# Side-chain swaps in an antibody against a Pseudonocardia DUF3558 protein

The target is a DUF3558 domain-containing protein from Pseudonocardia, possibly just one domain of it. The site spans several strands, their neighbouring loops and a helix, mixing hydrophobic patches with charged residues.

Target sequence: MLVPAARRTVLGVVSAAAIVGLTSCMSQSPDSAGDPALPARPAAVDVGGRHPCELLDTAQRSDLDLRDGKVDDATIGDLPAPTCGYLGSDETVDVNLQFIPVPVSRLLSDPRAVPIDVAGYRAAETVYPSGSYPSCEVGVDIDDSTSLRAQAMATSSNLQRSGMTDSDLCARARAVVSAALSSLLHH

Starting antibody Fv: VH: QVQLVQSGAEVKKPGASVKVSCKASGYTSTNYIVSWVRQAPGQGIEWMGWIQPNRGLTNYAQKVQGRVTMTTDRSTSTAYMDLRSLRSDDTAVYYCAREELKHKFIPYDPTAMQVWGQGTTVTVSS VL: DVVMTQSPLSLPVTLGQPASISCRSSQSLLKLFVDTFLNWFQQRPGQSPRRLIYKASKRDSGVPDRFSGSGSGTDFTLKISRVEAEDVGFYYCMQNLFAPHTFGGGTKVEIK

Structure prediction before any mutation:
């Protein structure tokens, strides 16, 4: 099974955390057919044995409209994927926050994935509008084997289209993963 | 070990409604999905939708959207599929299928219809 | 909707010989490059369907090891290493990554 590496136009997204650690990778690689390399990480990310449920403090959860997180660890390809599940405060979007054993370079080989930057880190954004739960996923390049990922999922299968867009789901996923990355970078 | 027992056969006239039940027995949990499918005589299998009771979520196939309601009664471990405004081409065997989900808090993985009921024949004729 | 195409539609087999059923999806069923959301069901005459294989290659509990599934992405195969008389019936693939969940048209396995 192959998802061909695809040349991507750089979308030039400045992350929501543009206060500090603004996209320091200013070069664009819009026409990199067969370019296998990710942009350099602005700084090393040390997970330090932390679980995803430790990454968002009370103020961050309030700002993100999330209730208390619950540990709900998963596996991906029989490898551990530590997971924190969050219910949205307004009950329209729920979010999983995870460390997944899939590097961003592999996520980006999916033709559905769009390369973006989160606080200067390359990330993959993938929308599933017709999935079993309409959702958007953002995985951030934190090391060569692991991504920090948020999955934002609509909680209503019937009405998510009428009042909620894919853009809304992706904005929620980006905001959550950006806040989590900030915590990893600043303890 | 989970078993699904469906209600008995129904004969209906066009324009009527039918409500098929699907009772789970044996080991069960509160985190599950019940799917409904149907199979017209001599035909393949058509997905109608699913319900996840602990999240209050339903997803209905477009072909039956507006005519179907899926519900549960958690005190009796019974799922229901109510199909209204019946037509002759609704004649089919209706099946429920269930999967217990591993992730209690937020669904991680779509269901794969692990356990099936015995089927309920619904005949719609004048 | 994701279209699932099975071949052959009819598969006459000789007892004790291998059999192979093909299923193609109009969209990739792979998620995270590790999980493939393709399932195989057996429906014996007069019975409800029974799940044989989930996630393309994982055998359900109680399914004999003569049944195996393979493939990823869009092309999938169900194999029966040695066909037995009890294997007569219809076989369906089904994708469960996208709503609506969709089934292949079925393959009738019958003894020559």
């Amino acid at each position: 099974m192959l998802v061909p590496a695809a040349r991507r136009t750089v979308l030039g997204v400045v992350s929501a955390a543009a206060i500090v650690g603004l996209t320091s990778c200013m070069s664009q690689s819009p026409d990199s057919a067969g370019d296998p390399a990710l942009p350099a990480r602005p700084a090393a990310v040390d997970v330090g044995g932390r679980h995803p449920c430790e990454l968002l403090d009370t103020a961050q959860r309030s700002d993100l409209d999330l209730r208390d997180g619950k540990v709900d660890d998963a596996t991906i390809g029989d490898l551990p994927a530590p997971t924190c599940g969050y219910l949205g405060s307004d009950e329209t979007v729920d979010v999983n926050l995870q460390f997944i054993p899939v590097p961003v370079s592999r996520l980006l080989s999916d033709p559905r994935a769009v390369p973006i930057d989160v606080a200067g880190y390359r990330a993959a954004e993938t929308v599933y509008p017709s999935g079993s739960y309409p959702s958007c996923e953002v995985g951030v390049d934190i090391d060569d084997s692991t991504s920090l990922r948020a999955q934002a999922m609509a909680t209503s299968s019937n009405l998510q289209r009428s009042g909620m867009t894919d853009s809304d789901l992706c904005a929620r996923a980006r905001a959550v993963v950006s806040a989590a990355l900030s915590s990893l970078l600043h303890h | 070990q989970v078993q699904l027992v469906q209600s008995g056969a129904e004969v209906k006239k066009p324009g009527a409604s039918v409500k098929v039940s699907c009772k789970a027995s044996g080991y069960t949990s509160t985190n599950y999905i019940v799917s409904w499918v149907r199979q017209a005589p001599g035909q393949g299998i058509e997905w109608m939708g699913w319900i996840q009771p602990n999240r209050g979520l339903t997803n209905y196939a477009q072909k039956v959207q507006g005519r179907v309601t899926m519900t549960t009664d958690r005190s009796t471990s019974t799922a229901y599929m109510d199909l209204r405004s019946l037509r002759s081409d609704d004649t089919a065997v209706y099946y429920c299928a269930r999967e217990e989900l591993k992730h209690k808090f937020i669904p991680y993985d779509p269901t794969a219809m692990q356990v099936w009921g015995q089927g309920t024949t619904v005949t719609v004729s004048s | 909707d994701v279209v699932m195409t099975q071949s052959p539609l009819s598969l006459p087999v000789t007892l004790g010989q291998p059999a192979s059923i093909s299923c193609r999806s109009s969209q990739s069923l792979l998620k995270l490059f590790v999980d493939t959301f393709l399932n195989w069901f057996q429906q014996r005459p007069g019975q409800s369907p029974r799940r044989l294989i989930y996630k393309a290659s994982k055998r359900d509990s109680g399914v004999p090891d003569r049944f195996s599934g393979s493939g990823s992405g869009t092309d999938f195969t169900l194999k029966i290493s040695r066909v037995e008389a009890e294997d007569v019936g219809f076989y369906y693939c089904m994708q469960n990554l996208f709503a609506p969940h969709t089934f292949g048209g079925g393959t009738k396995v019958e003894i020559k």

Numbering is sequential along each chain. All structures and effects on binding here are computed, not measured. Each design is made from the best so far, the incumbent, and compared with it.

## Design 1: arginine in place of light-chain Ala99

The alanine, in CDR-L3, only grazes target Ser130 and Gly131. With arginine, the design performs about the same in silico, so the swap is dropped.

Arginine packs against target Ser157 and shares a backbone hydrogen bond with target Ser130. The cost of ordering a long side chain may offset these gains.

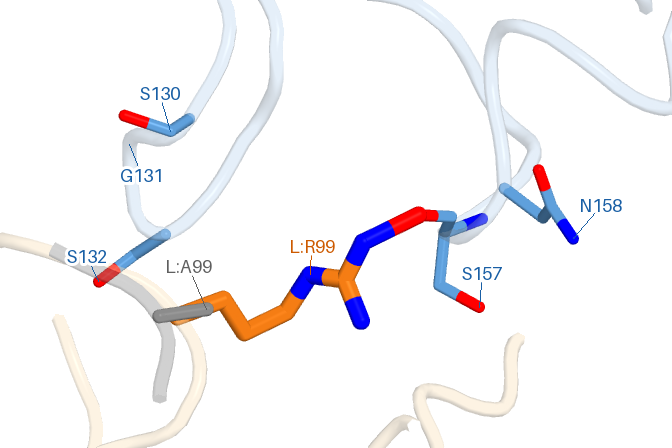
Light-chain Ala99 (gray) and its arginine replacement (orange), with target residues including Ser130, Gly131 and Ser157 (blue). These views use one predicted model apiece and draw its polar contacts as dashes; the text counts only contacts that most of the models share.

## Design 2: lysine in place of heavy-chain His103

This CDR-H3 histidine hydrogen-bonds to target Asp72 and packs against it and Ala74. The modelled interface improves with lysine, which is carried forward.

Lysine hardly reaches target Asp72, so direct contacts do not explain the gain. Longer-range attraction to this acidic loop is one possibility.

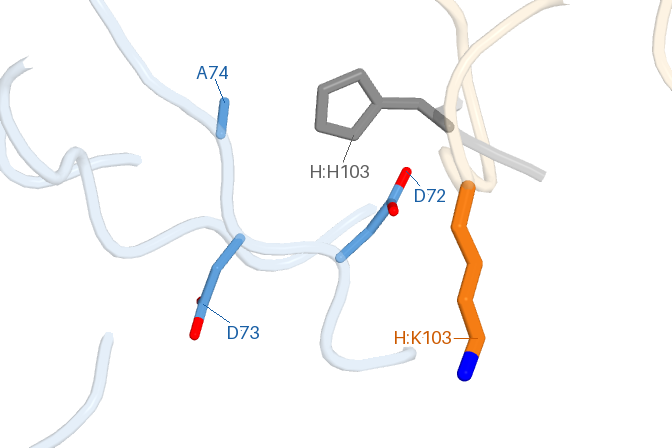
Lysine in place of heavy-chain His103, with target Asp72, Asp73 and Ala74.

## Design 3: phenylalanine in place of heavy-chain Pro107, tyrosine in place of light-chain Val34

The CDR-H3 proline rests on target Tyr133, and the CDR-L1 valine on target Ile76 and Gly77. The pair of swaps badly underperforms in silico and is discarded.

No reliable pose emerges. Two added rings may crowd the interface, but neither can be blamed individually.

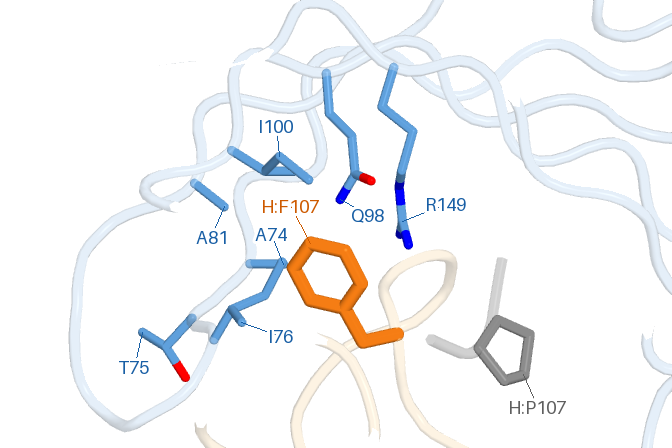
Phenylalanine in place of heavy-chain Pro107, overlaid on the earlier pose with target Ala74, Ile76 and Arg149.

## Design 4: aspartate in place of heavy-chain Val34, phenylalanine in place of heavy-chain Tyr108

The CDR-H1 valine has no stable target contact, while the CDR-H3 tyrosine lies against target Ile76. The modelled interface holds level, and the incumbent stays.

Aspartate also makes no lasting contact, and phenylalanine packs against target Ala74 and Ile76. The ring seems sufficient without its hydroxyl, though the swaps could be cancelling out.

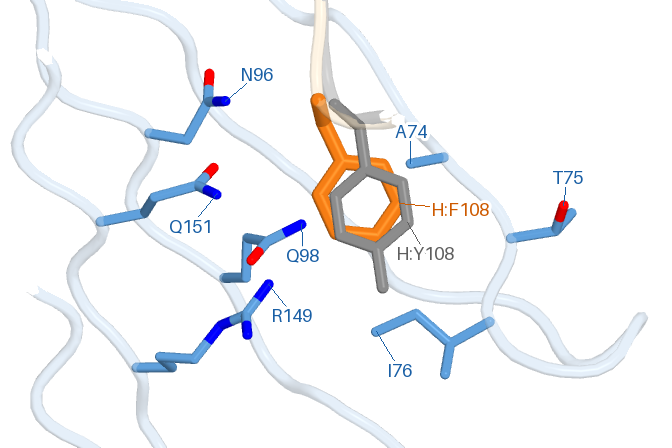
Phenylalanine in place of heavy-chain Tyr108, with target Ala74 and Ile76.

## Design 5: tyrosine in place of light-chain Lys31

This CDR-L1 lysine lies along target Tyr128 and forms a salt bridge with target Glu137. With tyrosine, the modelled interface deteriorates sharply, so lysine stays.

Tyrosine keeps the packing and hydrogen-bonds to target Glu137 and Arg149, but the pose shifts and heavy-chain contacts with target Lys70, Ser132 and Ser157 are lost. Neutral hydrogen bonds from a bulky ring appear to be a poor substitute for the charge pair.

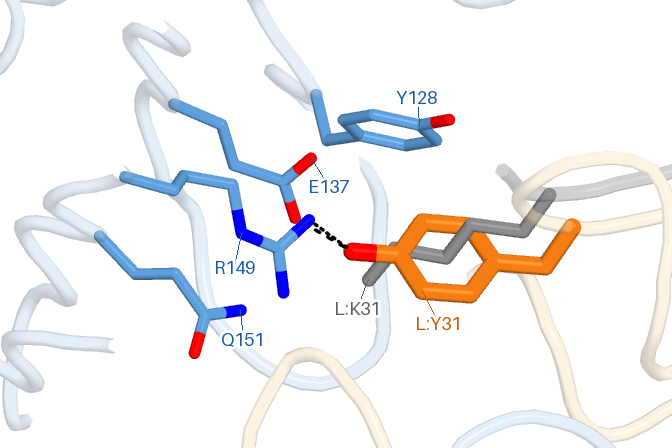
Tyrosine in place of light-chain Lys31, with target Tyr128, Glu137 and Arg149.

## Design 6: leucine in place of heavy-chain Ile33, proline in place of light-chain Leu32

The CDR-H1 isoleucine brushes target Tyr133, and the CDR-L1 leucine packs against target Ile76 and Arg149. In silico, this design underperforms by a wide margin and is dropped.

The new leucine has no stable contact. Proline sits against target Asp110, and light-chain Val34 leaves target Ile76 and Gly77. Proline's constrained backbone may reshape CDR-L1, although its effect is not isolated.

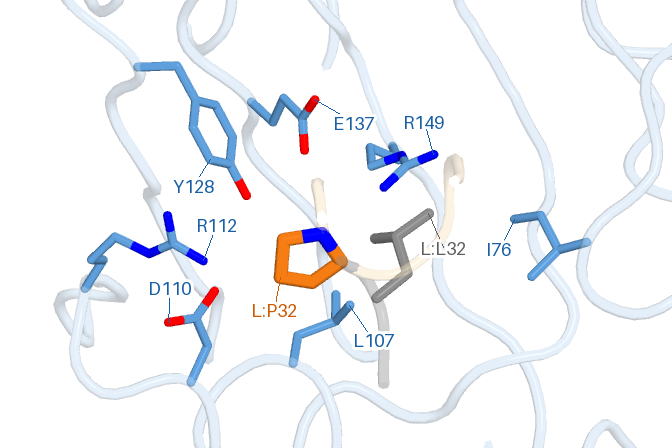
Proline in place of light-chain Leu32, with target Ile76, Asp110 and Arg149.

## Design 7: glutamate in place of heavy-chain Phe105, methionine in place of light-chain Leu32

The CDR-H3 phenylalanine covers target Lys70, Asp72, Gly85 and Leu87, with its backbone hydrogen-bonded to that aspartate. The leucine touches target Ile76 and Arg149. The result is a large deterioration in the modelled interface, and neither swap is kept.

The complex cannot be placed with confidence. Trading a ring for a negative charge beside target Asp72 is a plausible cause, but methionine may contribute.

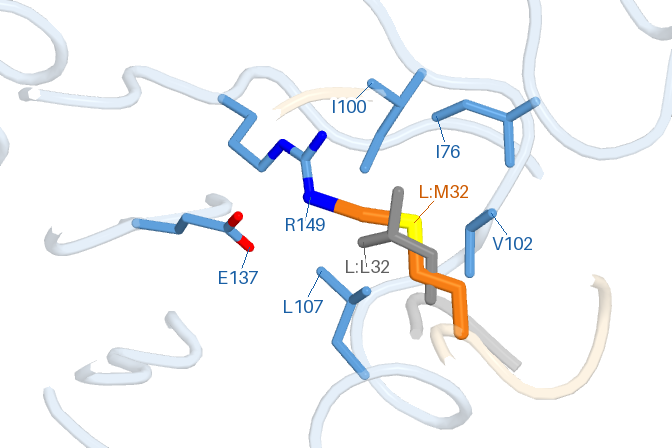
Methionine in place of light-chain Leu32, with target Ile76, Leu107 and Arg149.

## Design 8: threonine in place of light-chain Leu97, tryptophan in place of light-chain Phe98

Both original CDR-L3 residues skim target Arg112 and the loop around target Gly131. The incumbent far outperforms this design in silico and stays.

There is no dependable pose to interpret. Despite their faint contacts, the original residues may support the shape of CDR-L3.

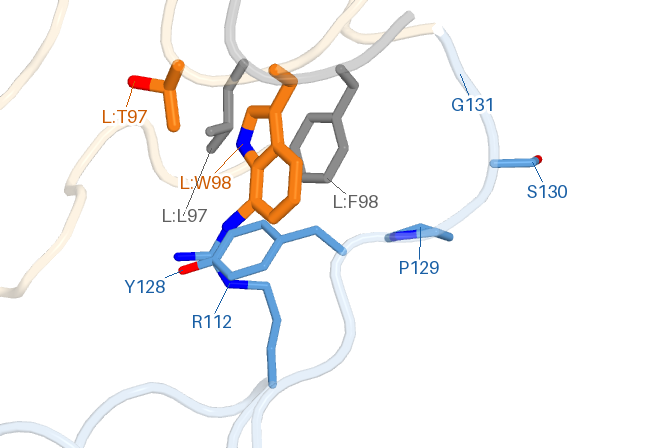
Threonine and tryptophan in place of light-chain Leu97 and Phe98, with target Arg112, Tyr128 and Gly131.

## Design 9: tyrosine in place of light-chain Leu32, histidine in place of light-chain Phe98

The leucine leans on target Ile76 and Arg149, while the phenylalanine grazes target Arg112, Tyr128, Ser130 and Gly131. The modelled interface deteriorates, and both swaps are dropped.

Tyrosine reaches target Val102 and Leu107 and hydrogen-bonds to target Glu137 and Arg149, while histidine stays peripheral. These richer contacts do not explain the loss.

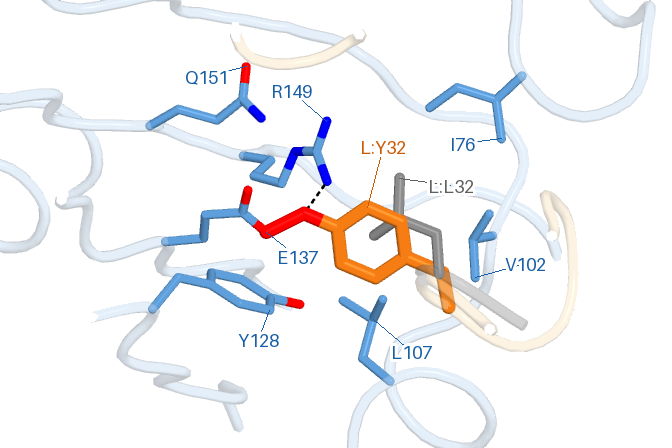
Tyrosine in place of light-chain Leu32, with target Val102, Leu107, Glu137 and Arg149.

## Design 10: asparagine in place of heavy-chain Thr58

This CDR-H2 threonine hydrogen-bonds through its backbone to target Ser157. Asparagine roughly ties with the incumbent in silico and is not adopted.

The same bond persists, which probably explains why the side chain matters little.

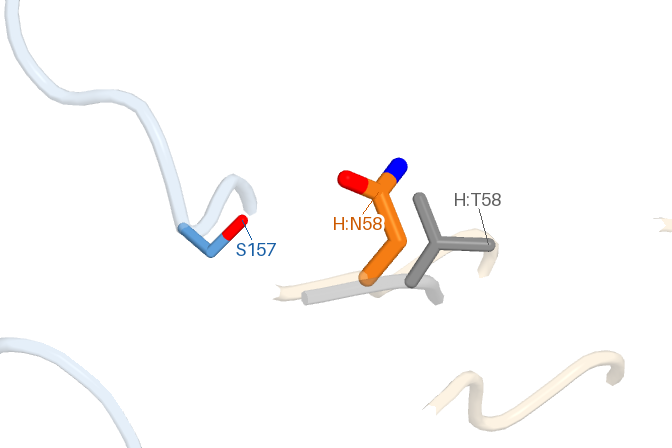
Asparagine in place of heavy-chain Thr58, with target Ser157.

## Design 11: glutamine in place of heavy-chain Asn59, methionine in place of light-chain Phe33

The CDR-H2 asparagine hydrogen-bonds to the backbone of target Ser132 and touches target Ser157. The CDR-L1 phenylalanine sits on target Arg106, Ser109 and Asp110. The modelled interface improves greatly, and both swaps join the incumbent.

Glutamine makes only glancing contact. Methionine keeps the ring's partners and adds a backbone hydrogen bond to target Arg106, while light-chain Leu32 and Val34 reach target Leu107 and Val102, respectively. A flexible side chain may seat CDR-L1 better against the helix, but the credit belongs to the pair.

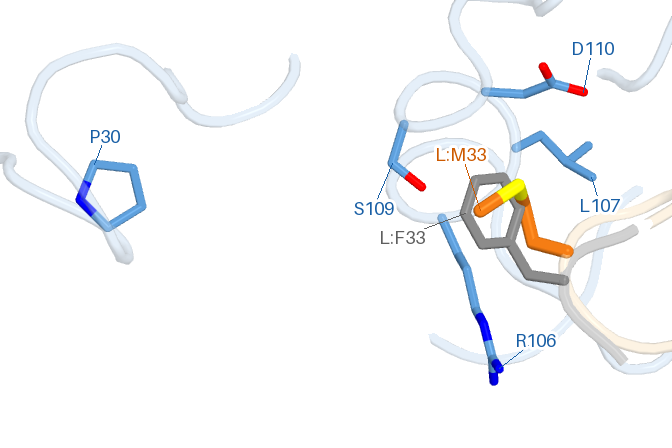
Methionine in place of light-chain Phe33, with target Arg106, Ser109 and Asp110.

## Design 12: valine in place of heavy-chain Ile106

This CDR-H3 isoleucine packs across target Gly85, Tyr86, Leu87, Asp94, Asn96 and Met153, with backbone hydrogen bonds to target Asp72 and Asn96. Valine makes little difference in silico, so isoleucine stays.

Valine covers less of the patch and loses those bonds, but heavy-chain Lys103 and Lys104 now engage target Asp72, perhaps compensating.

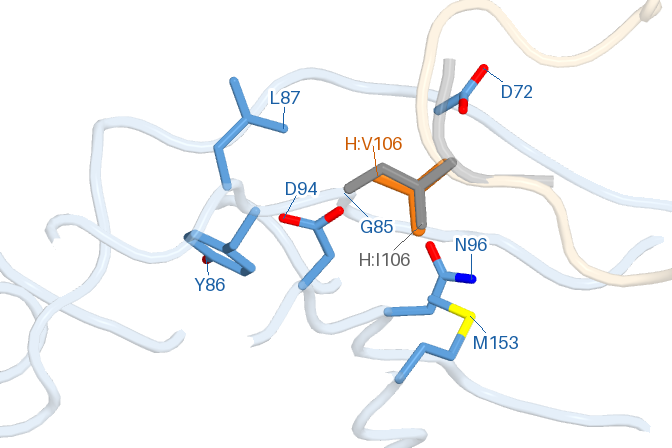
Valine in place of heavy-chain Ile106, with target Gly85, Asp94, Asn96 and Met153.

## Design 13: aspartate in place of light-chain Met33, threonine in place of light-chain Leu97

The methionine lies against target Arg106, Ser109 and Asp110. The leucine now touches target Tyr128 and hydrogen-bonds through its backbone to target Ser132. This design underperforms severely in silico and is discarded.

Its pose is uncertain. Aspartate may be repelled by target Asp110, but the threonine also appears in design 8, so either swap could be responsible.

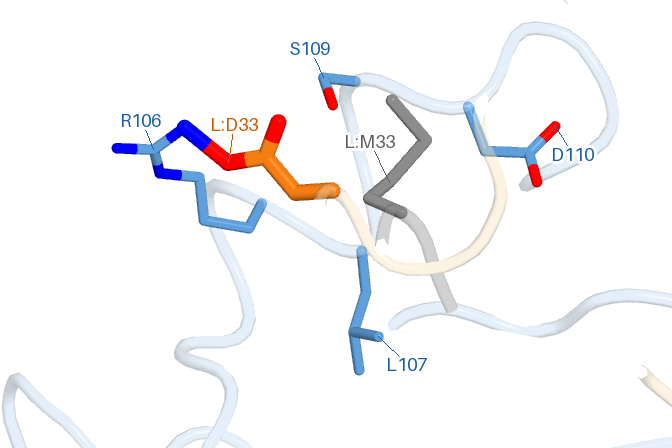
Aspartate in place of light-chain Met33, with target Arg106, Ser109 and Asp110.

## Design 14: glutamine in place of light-chain Asn96, tyrosine in place of light-chain Phe98

In CDR-L3, the asparagine's backbone hydrogen-bonds to target Ser132, and the phenylalanine rests on target Ser130. The modelled interface is about as good as before, leaving the incumbent in place.

Glutamine keeps the backbone bond, and tyrosine hydrogen-bonds to target Arg112. That new bond may do little more than replace one to water.

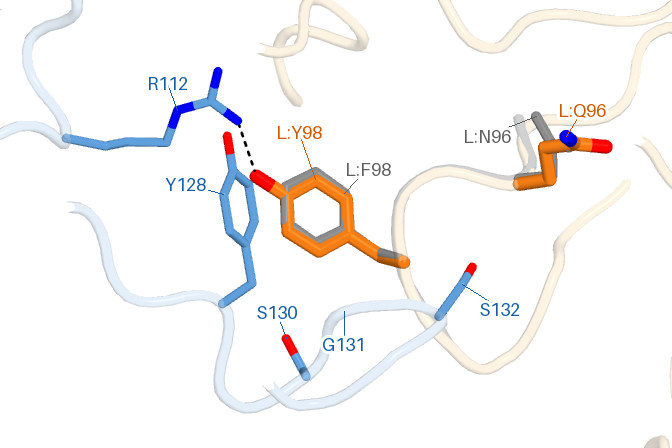
Glutamine and tyrosine in place of light-chain Asn96 and Phe98, with target Arg112, Ser130 and Ser132.

## Design 15: phenylalanine in place of heavy-chain Pro107, aspartate in place of light-chain Leu32

The proline contacts target Tyr133, and the leucine contacts target Ile76, Leu107 and Arg149. Together the swaps outperform the incumbent in silico and are carried forward.

Phenylalanine still packs against target Tyr133, and heavy-chain Gln52 regains a hydrogen bond to that residue. Aspartate forms a salt bridge with target Arg149, which may outweigh repulsion from nearby target Glu137. Neither swap is isolated, but the same phenylalanine appears in design 3, suggesting that the loss there involves its tyrosine partner or the earlier background.

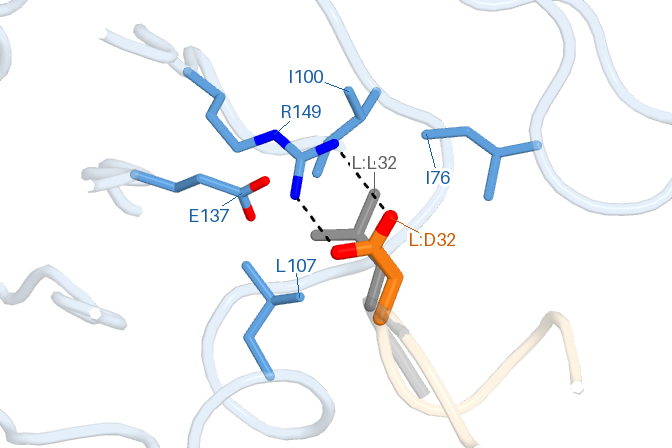
Aspartate in place of light-chain Leu32, with target Glu137 and Arg149.

## Design 16: serine in place of light-chain Asp32, phenylalanine in place of light-chain Met33

The aspartate pairs with target Arg149, and the methionine rests on target Arg106, Ser109 and Asp110. The modelled interface deteriorates steeply, so the incumbent stands.

Serine hydrogen-bonds to target Glu137 and Gln151, and phenylalanine packs against target Ile76, Val102, Arg106 and Leu107. The aspartate's salt bridge is gone, as is the one between heavy-chain Arg55 and target Asp94. These losses and the altered packing may explain the drop.

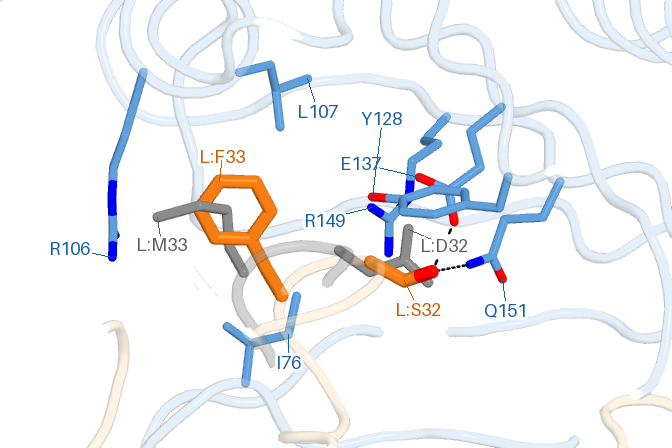
Serine and phenylalanine in place of light-chain Asp32 and Met33, with the old binder overlaid on the new pose near target Arg106, Glu137 and Arg149.

## The resulting antibody and what the predictions favor

Design 15 is the best overall, far outperforming the start in silico with a confidently predicted interface. It carries heavy-chain Gln59, Lys103 and Phe107, plus light-chain Asp32 and Met33.

Final sequence: VH: QVQLVQSGAEVKKPGASVKVSCKASGYTSTNYIVSWVRQAPGQGIEWMGWIQPNRGLTQYAQKVQGRVTMTTDRSTSTAYMDLRSLRSDDTAVYYCAREELKKKFIFYDPTAMQVWGQGTTVTVSS VL: DVVMTQSPLSLPVTLGQPASISCRSSQSLLKDMVDTFLNWFQQRPGQSPRRLIYKASKRDSGVPDRFSGSGSGTDFTLKISRVEAEDVGFYYCMQNLFAPHTFGGGTKVEIK

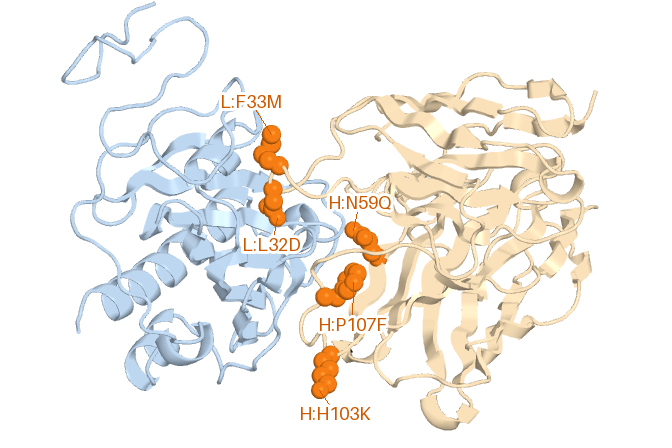
The final complex, with the target pale blue, the binder pale orange and side chains that differ from the start as orange spheres.

On the light chain, the predictions favor complementary charges: Lys31 facing target Glu137, and Asp32 facing target Arg149. Beside them, they favor flexible, nonpolar Met33 on the helix and compact Val34 on target Ile76.

On the heavy chain, they favor lysine at 103 near the acidic loop, with an aromatic at 105, a branched aliphatic at 106 and an aromatic at 108 over the strands. Heavy-chain Trp50, Gln52, Leu57 and Phe107 surround target Tyr133, while heavy-chain Arg55 pairs with target Asp94.

The clearest thing to avoid is tyrosine in place of light-chain Lys31. Paired swaps also cast doubt on acids at heavy-chain 105 or light-chain 33, and on light-chain Pro32, Tyr34 and Thr97. Overall, the predictions favor preserving charge pairs and loop fit over simply adding contacts.